A nanobody against a bacterial phosphotransferase, one swap at a time

A histidine sits on a helix of this bacterial phosphotransferase family enzyme, about a turn from a pair of acidic residues. Together with neighboring helices rich in charged side chains, it forms the site for our binder, a 113-residue nanobody. Every structure here is computed, and every effect on binding is an estimate that no experiment has checked.

Target sequence: MSSHAAFEPLHGAEGQPTPVLRHGDTVLRPAAPWTPTVHALLDHLEQVGFTGSPRVVGDGYDDQGREVVTYVEGEFVHPHAWSDEGVHAAGRLLRRLHDATASFTPPDGAVWQRWPFHSDAPDAIISHRDAGPWHTVARGGMPVAYIDWTTAGPTDRLDEVAGAAWWNAQLHDDDIAERHGLPDAESRAGQLRLFLDGYGLSGEDRRGFVTRMIEYAVRDCAAVAIEERITPESGDTAPGPGHAVWALAWRARSAAWMLRHRPILERAVTG

Starting nanobody: DVQLVESGGGLVQPGGSLRLSCAASESIFSGKTMAWYRQGPGEQRELVAVIFSSGSTNYADSVKGRFTISRDNAKNMVYLLMSNLRPEDTAVYYCNRGGRDPWGQGTQVTVSS

The predicted pose of the binder on its target:
């Protein structure tokens, strides 16, 4: 019967299968305790005219209780580098998100996904909290929207910018850079500058920003180790997409790489 | 510095116009993103306008509609046409390759009544 549209599994950034399905112009995701809060956020983003997110479809659920949001058409540039224009636009997209969330009031009893970078500080912002290029849909090499908002919630603004800058300028170790076909360290330092310029990061906030990125990468690495319960016994499994040992390694090596290249990163950020 | 030389700055009244020029060496300019930055006293350099290798442009909100960046690839030149100048546009203006070394000495623009 022609009324049955196909359900197609969606794969993660490393090609791994996920429980998330595409059905025509929609995405179906298992619901979670924070799904109603995420939907309230997405409805707010639509209401204030932020174009960089999926939209809630209908009441937000299908007949099996799965979340239903719009499918965002496009491609991922990751693992390749953004163009200079793309990385500048990625910074602008994050700024526009933060401007849009500034007027969001979570509903009473709101529940967010537990997140290592959660902040309860009075000046915390609401953000995506995982705004890397693997969650950024592009069209013609230009970022248009974030997807996978299950990670959304309160966070420190400068931590959010630090993580996104690290990821979008791909400040990773040399062998990762080779695997992804990334430009050299000087060029990626320039892309860091373009990202921050697109975001509009103030001169005051740029002081100490490279240190903040390095600290963020270390904290992110530690958070993965804790969440994945990495122990001395964990290293016996064969590597593959999404392997926790590699997740630790590339984060730790990114922190070390940023330390090694600190002078060029500092000059790019504050110069 | 022979690698980047900004010129065209000066004193101008509010509402006036200036055209800044930047001569860049081929190694800095060819096929690269070029931009104009400005720096007021005690401030970081802020992006004013960028022209990407694609020819696409972007502008800081504070100057959008008033400033135009352009490039002449044959001459390795970048330009900034500034119109309807305001006192808050007063700064040293630098052309640069996307925030990378080297930087020139810049050219002073002063908008004063």
């Amino acid at each position: 019967m022609s009324s049955h549209a196909a359900f197609e599994p969606l794969h993660g950034a490393e090609g791994q299968p996920t429980p998330v399905l595409r059905h025509g112009d929609t995405v179906l995701r298992p619901a979670a305790p924070w799904t109603p809060t995420v939907h309230a956020l997405l409805d707010h983003l639509e209401q204030v005219g932020f174009t960089g997110s999926p939209r809630v479809v209908g009441d937000g659920y299908d007949d099996q209780g799965r979340e239903v949001v719009t499918y965002v058409e496009g491609e991922f540039v990751h693992p390749h580098a953004w163009s200079d224009e793309g990385v500048h636009a990625a910074g602008r997209l994050l700024r526009r998100l933060h401007d849009a969330t500034a007027s969001f009031t979570p509903p009473d009893g709101a529940v967010w996904q537990r997140w290592p970078f959660h902040s309860d500080a009075p000046d915390a912002i609401i953000s995506h909290r995982d705004a890397g290029p693997w969650h950024t849909v592009a069209r013609g090499g230009m970022p248009v929207a974030y997807i996978d908002w299950t990670t959304a919630g309160p966070t420190d603004r400068l931590d959010e910018v630090a993580g996104a800058a690290w990821w979008n300028a791909q400040l990773h170790d040399d062998d990762i850079a080779e695997r992804h076909g990334l430009p050299d360290a000087e060029s990626r330092a320039g892309q860091l500058r373009l990202f921050l310029d697109g975001y509009g990061l103030s001169g005051e906030d740029r002081r100490g920003f490279v240190t903040r990125m390095i600290e963020y990468a270390v904290r992110d690495c530690a958070a993965v180790a804790i969440e994945e319960r990495i122990t001395p016994e964990s290293g016996d499994t064969a590597p593959g997409p999404g392997h926790a040992v590699w997740a630790l390694a590339w984060r730790a090596r990114s922190a070390a790489w940023m330390l090694r290249h600190r002078p060029i990163l500092e000059r790019a950020v504050t110069g | 510095d022979v690698q980047l030389v900004e010129s065209g700055g000066g004193l101008v009244q509010p509402g006036g116009s200036l055209r800044l020029s930047c001569a860049a060496s081929e190694s800095i300019f060819s096929g690269k993103t070029m931009a104009w930055y400005r720096q007021g006293p005690g401030e970081q350099r802020e992006l004013v306008a960028v022209i990407f290798s694609s020819g696409s442009t972007n502008y800081a909100d504070s100057v959008k509609g008033r400033f135009t960046i352009s490039r002449d690839n044959a001459k390795n030149m970048v330009y900034l046409l500034m119109s309807n100048l305001r006192p808050e546009d007063t700064a040293v203006y630098y052309c640069n390759r996307g925030g990378r070394d080297p930087w020139g000495q810049g050219t002073q623009v002063t908008v004063s009544s």

Numbering runs sequentially along each chain and follows no antibody scheme. In the starting model, the nanobody's CDR1 and CDR2 loops meet the target helix bearing D84, E85 and that histidine, H88. CDR3 reaches toward target E186, G190 and R267, while the framework rests against target R193 and D197. Each mutant is compared with the reference, meaning the best design so far.

1. Q: Binder F52, in CDR2, lies against target D84, E85 and H88. What does F52->K do? A: The swap is expected to hurt. The mutant has no reliable modeled placement, so its contacts are unknown. Lysine looks like a natural partner for the acids, but a flexible, charged chain may be a poor substitute for a broad ring.

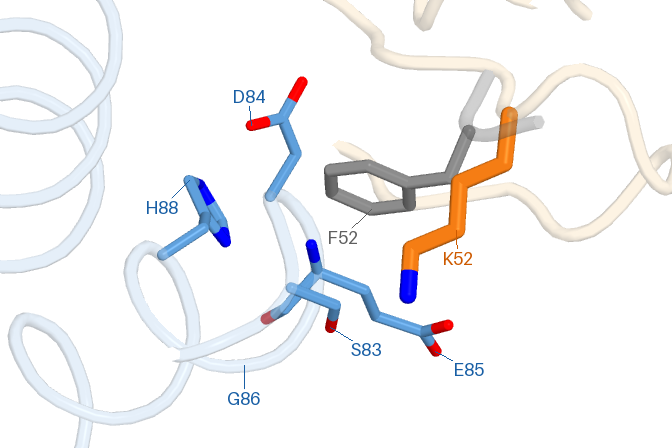
F52->K overlaid on the reference pose near target D84, E85 and H88, with the old side chain gray, the new one orange and target residues blue. The close-ups each come from a single predicted structure, whose polar contacts are dashed; some don't hold up in repeat predictions, and the text doesn't count them.

2. Q: What about F52->H, which offers a different ring to target D84, E85 and H88? A: This is also expected to hurt, and the binding geometry becomes uncertain. Histidine is smaller and more polar than phenylalanine, so a flat ring alone seems insufficient.

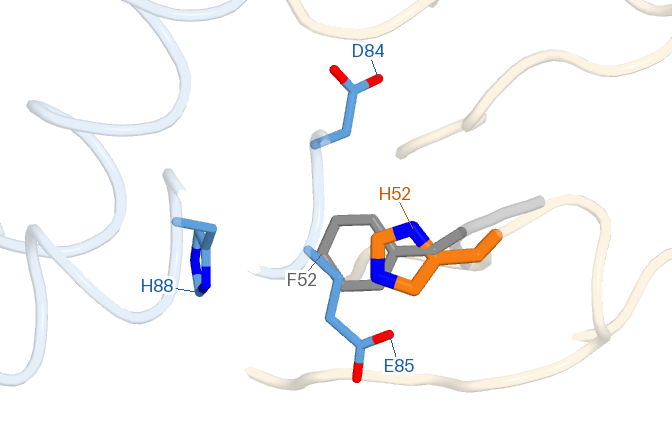
F52->H overlaid on the reference pose, with target D84, E85 and H88.

3. Q: Binder G98, in CDR3, only grazes target G190, R193 and L194. How does G98->M fare? A: Methionine is expected to hurt. No dependable complex emerges to show why. A hydrophobic group could suit the target's leucine, but this one may be too long for the space.

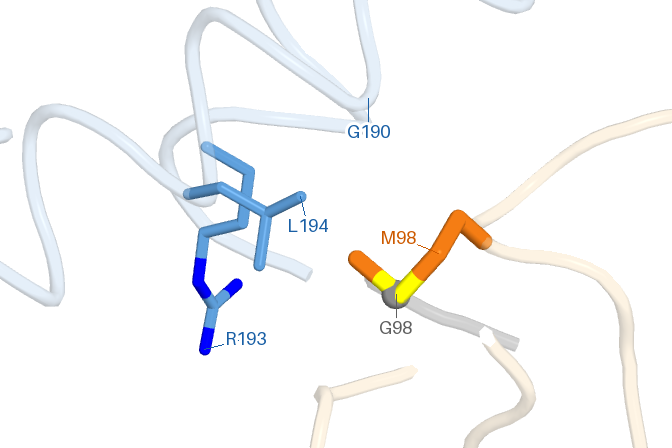
G98->M beside target G190, R193 and L194.

4. Q: F52->Y adds a hydroxyl to the binder ring resting on target D84, E85 and H88. Does that matter? A: Yes, it is expected to hurt, and the starting design remains the reference. The nanobody's position is no longer clear. Perhaps the hydroxyl lacks room, or is buried without a well-placed hydrogen-bond partner.

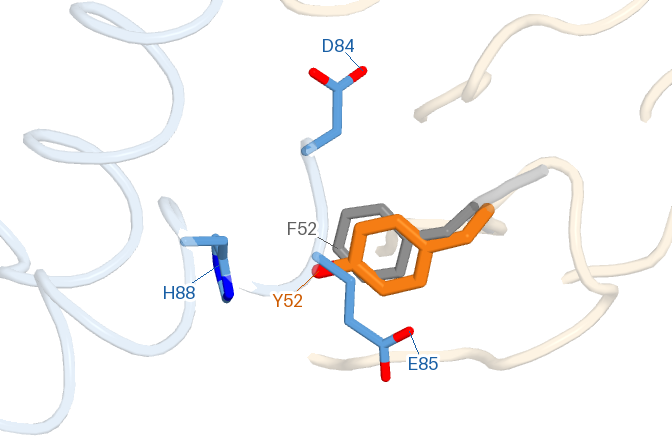
F52->Y overlaid on the reference pose, with target D84, E85 and H88.

5. Q: Binder D101, in CDR3, forms a salt bridge with target R267. What happens with D101->E? A: The swap is expected to help, and this mutant becomes the reference. E101 keeps the same salt bridge and also packs against the arginine. Glutamate carries the same charge on a chain one carbon longer, which plausibly lets the pair meet more comfortably.

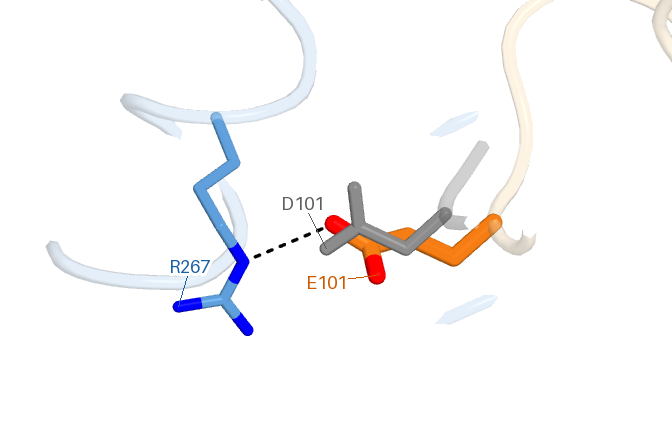
D101->E beside target R267.

6. Q: In the new reference, binder G98 brushes target G190 and L194. What comes of G98->P? A: It is expected to help greatly, and P98 joins E101 in the reference. The proline ring settles against target L194, and binder R97 gains a salt bridge to target E186. Some contacts disappear: binder Q44 leaves target T270, binder S54 loses its hydrogen bond to target E85, and binder R100 loses a salt bridge to target D84. Compact hydrophobic packing and a stiffer loop may outweigh those losses.

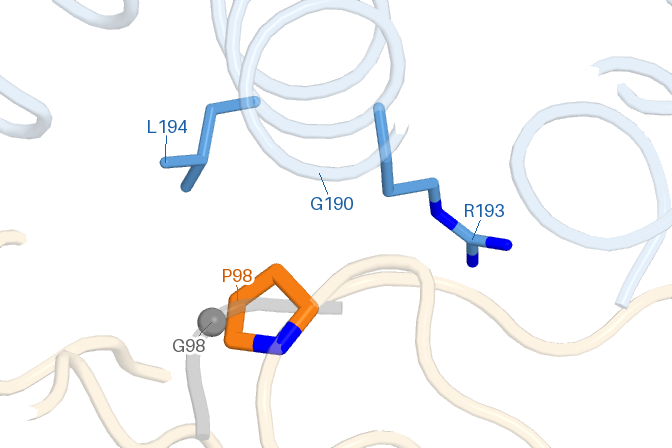
G98->P beside target G190, R193 and L194.

7. Q: The next CDR3 residue, G99, lightly touches target G190, R193 and A268. What does G99->L do? A: Leucine is expected to hurt badly. The model cannot place this mutant with confidence. Light contact need not mean spare room, and a branched side chain may crowd the target helices.

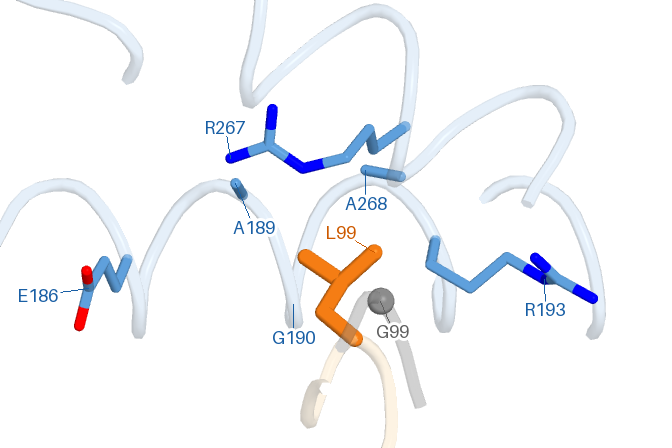
G99->L among target E186, A189, G190, R193, R267 and A268.

8. Q: How about G99->P, replacing the glycine that skims target G190, R193 and A268 with a rigid ring? A: This swap is expected to hurt severely, and it leaves no trustworthy arrangement to inspect. Proline restricts the backbone, and a restriction that suits binder position 98 may be incompatible with the shape needed at 99.

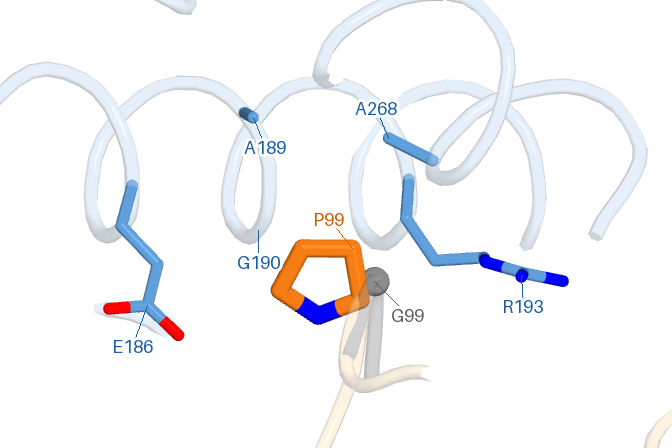
G99->P among target E186, A189, G190, R193 and A268.

9. Q: G99->A adds a methyl group where the binder grazes target G190, R193 and A268. What is the effect? A: Even this is expected to hurt a great deal. A99 packs against target A268, but the salt bridge from binder R97 to target E186 is lost. The methyl probably shifts the loop, either by taking up space or by disfavoring a bend that glycine allows. A new contact can come at a cost elsewhere.

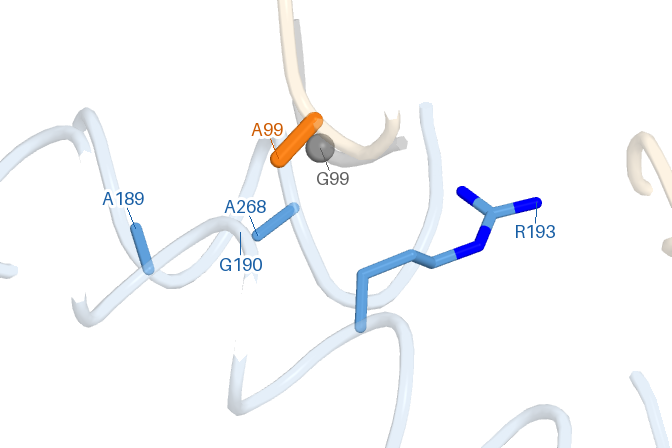
G99->A beside target A189, G190, R193 and A268.

10. Q: Binder E101 lies along target R267 and pairs with its charge. What follows from E101->W? A: Little change is expected, so the reference keeps glutamate. W101 still rests on R267, without the salt bridge. Aromatic rings often pair well with arginine, and that packing may make up for the lost charge attraction.

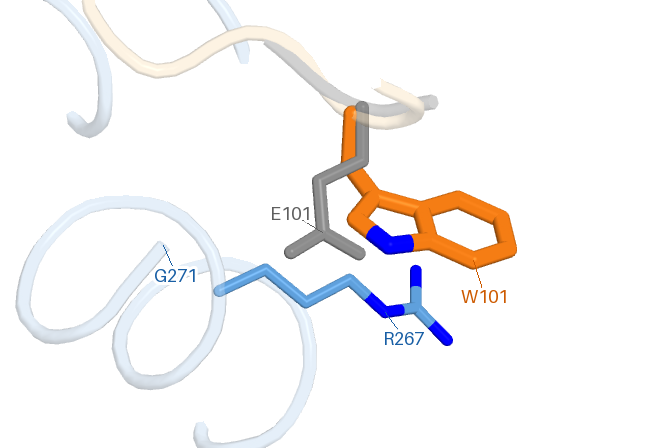
E101->W beside target R267 and G271.

11. Q: Back in CDR2, what if F52->N puts an amide where the ring covers target D84, E85 and H88? A: Asparagine is expected to hurt substantially. No clear binding mode is predicted. Its capacity for hydrogen bonds apparently cannot replace the wide packing surface of phenylalanine.

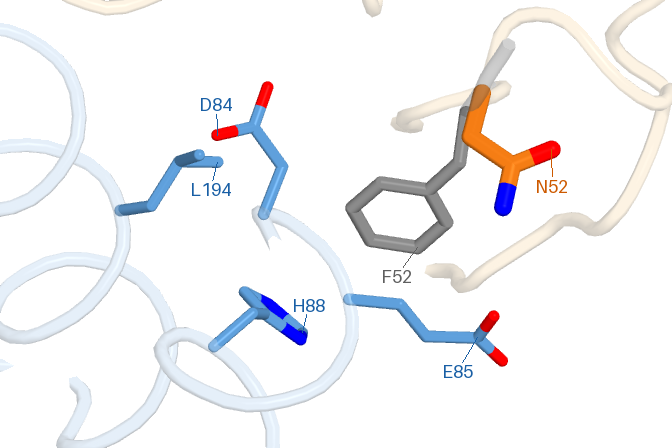
F52->N overlaid on the reference pose, with target D84, E85, H88 and L194.

12. Q: F52->L trades the ring on target D84, E85 and H88 for a branched hydrocarbon. How does it compare? A: It is expected to hurt sharply, and the modeled complex is too uncertain to read. Being hydrophobic seems insufficient here, which suggests that phenylalanine's size and flatness matter too.

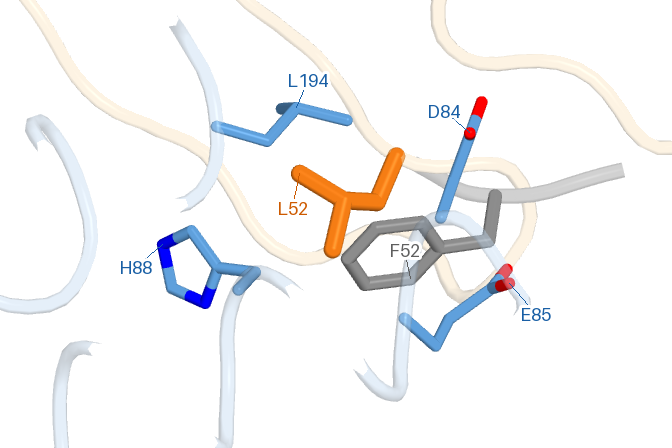
F52->L beside target D84, E85, H88 and L194.

13. Q: What does G99->F do at the binder's faint contact with target G190, R193 and A268? A: Phenylalanine is expected to hurt heavily. The nanobody finds no convincing placement. If a methyl already disturbs this part of CDR3, a whole ring is unlikely to fit.

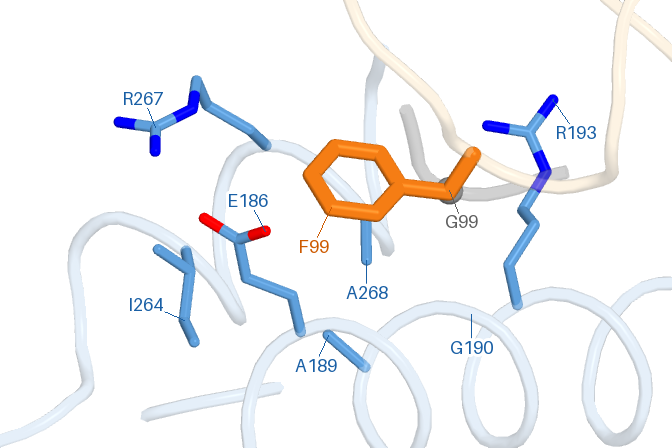
G99->F among target E186, A189, G190, R193, I264, R267 and A268.

14. Q: And G99->Q, which puts a flexible polar chain where glycine brushes target G190, R193 and A268? A: This too is expected to hurt greatly, with no reliable contacts to examine. Polar and nonpolar replacements fare alike, pointing to space or backbone shape as the likely constraint.

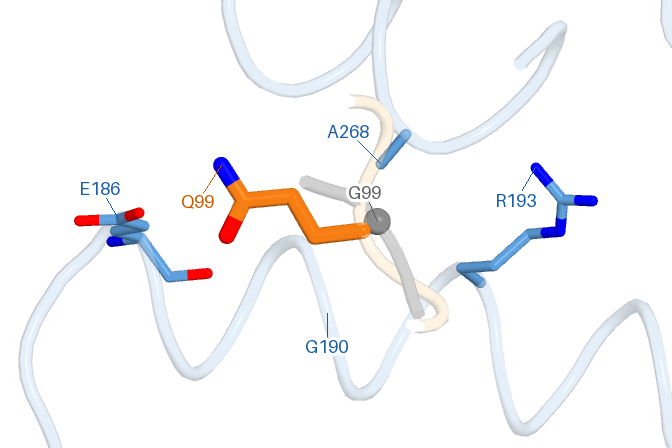
G99->Q beside target E186, G190, R193 and A268.

15. Q: Binder S54, in CDR2, now only just reaches target E85. What happens with S54->L? A: The swap is expected to be roughly neutral, and serine stays. L54 makes no consistent contact with the target. With the serine's hydrogen bond already gone from the reference, there is probably little to lose.

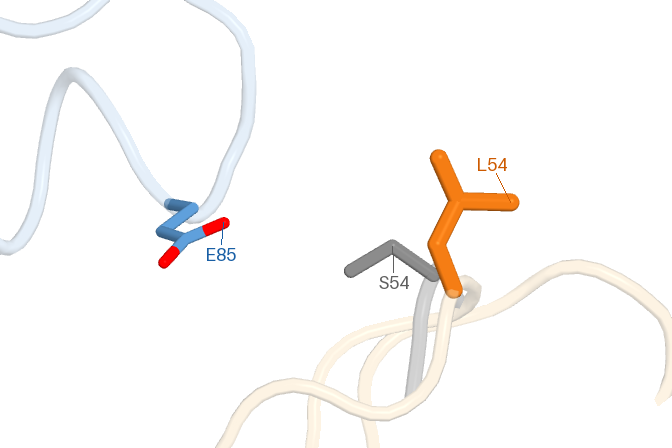
S54->L near target E85.

16. Q: What about S54->Y, with a long aromatic side chain replacing the serine that grazes target E85? A: It is expected neither to help nor to hurt appreciably, so the reference stands. Tyrosine finds no steady partner on the target either, suggesting that this position lies at the rim of the interface.

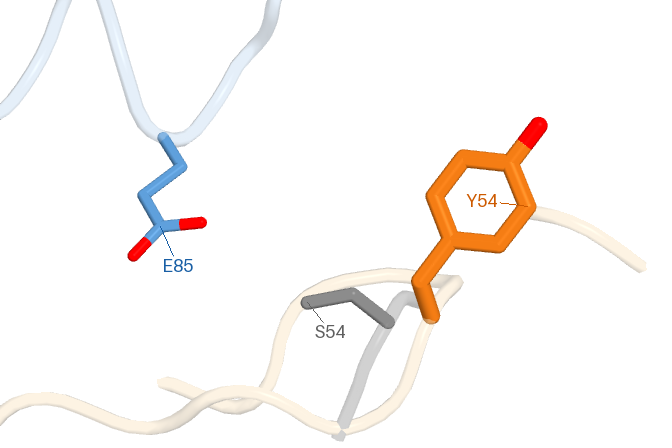
S54->Y near target E85.

17. Q: How does F52->E fare, with a carboxylate replacing the binder ring against target D84, E85 and H88? A: Glutamate is expected to hurt badly, and the mutant's placement is unresolved. Losing the ring is the likely problem, perhaps compounded by repulsion from the target's acids. The drops for N, L and E are judged against a better reference than those for K, H and Y, so the two groups cannot be ranked directly.

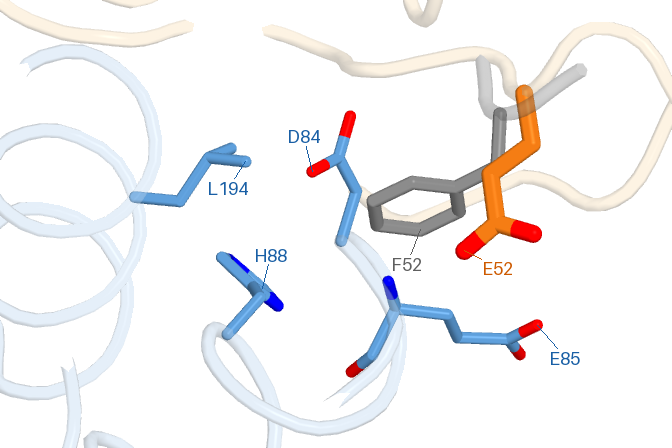
F52->E overlaid on the reference pose, with target D84, E85, H88 and L194.

The best design overall is mutant 6, which carries D101->E and G98->P. Together these swaps are expected to help greatly relative to the start, and the interface is modeled with confidence.

Final nanobody: DVQLVESGGGLVQPGGSLRLSCAASESIFSGKTMAWYRQGPGEQRELVAVIFSSGSTNYADSVKGRFTISRDNAKNMVYLLMSNLRPEDTAVYYCNRPGREPWGQGTQVTVSS

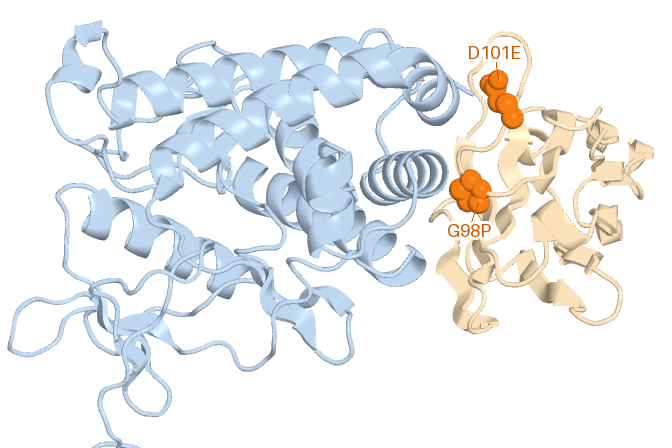
The final complex, with the target pale blue, the binder pale orange and the changed side chains, P98 and E101, as orange spheres.

So what does this target want from a binder? In CDR3, the predictions favor proline at 98, packed against target L194, followed by glycine at 99. With that pair in place, binder R97 forms a salt bridge to target E186. At binder position 101 they favor a side chain that can lie along target R267: glutamate does better than aspartate, and tryptophan does about as well as glutamate.

In CDR2, the predictions favor phenylalanine at 52, spread across target D84, E85 and H88. Around it, binder T33 and S56 hydrogen-bond to target D84 and E85 respectively, and binder N58 rests on target H88. The nanobody's framework contributes too, with Y37 against target R193 and D197, L47 on target D197, Q44 on target G203 and W103 on target G271. Binder K64 sits near the like charge of target R92, a possible liability. None of these surrounding positions is varied here, so their preferences remain open.

The predictions argue against adding a side chain at binder position 99, even a methyl, and against a long methionine at 98. They also disfavor trading F52 for a charged, polar or aliphatic residue, or even for tyrosine, while extra bulk at binder position 54 brings no clear gain. For all the charge on this site, the models favor close fit: a plain aromatic ring on the histidine-bearing helix, a compact proline-glycine pair in CDR3, and enough reach to meet target R267.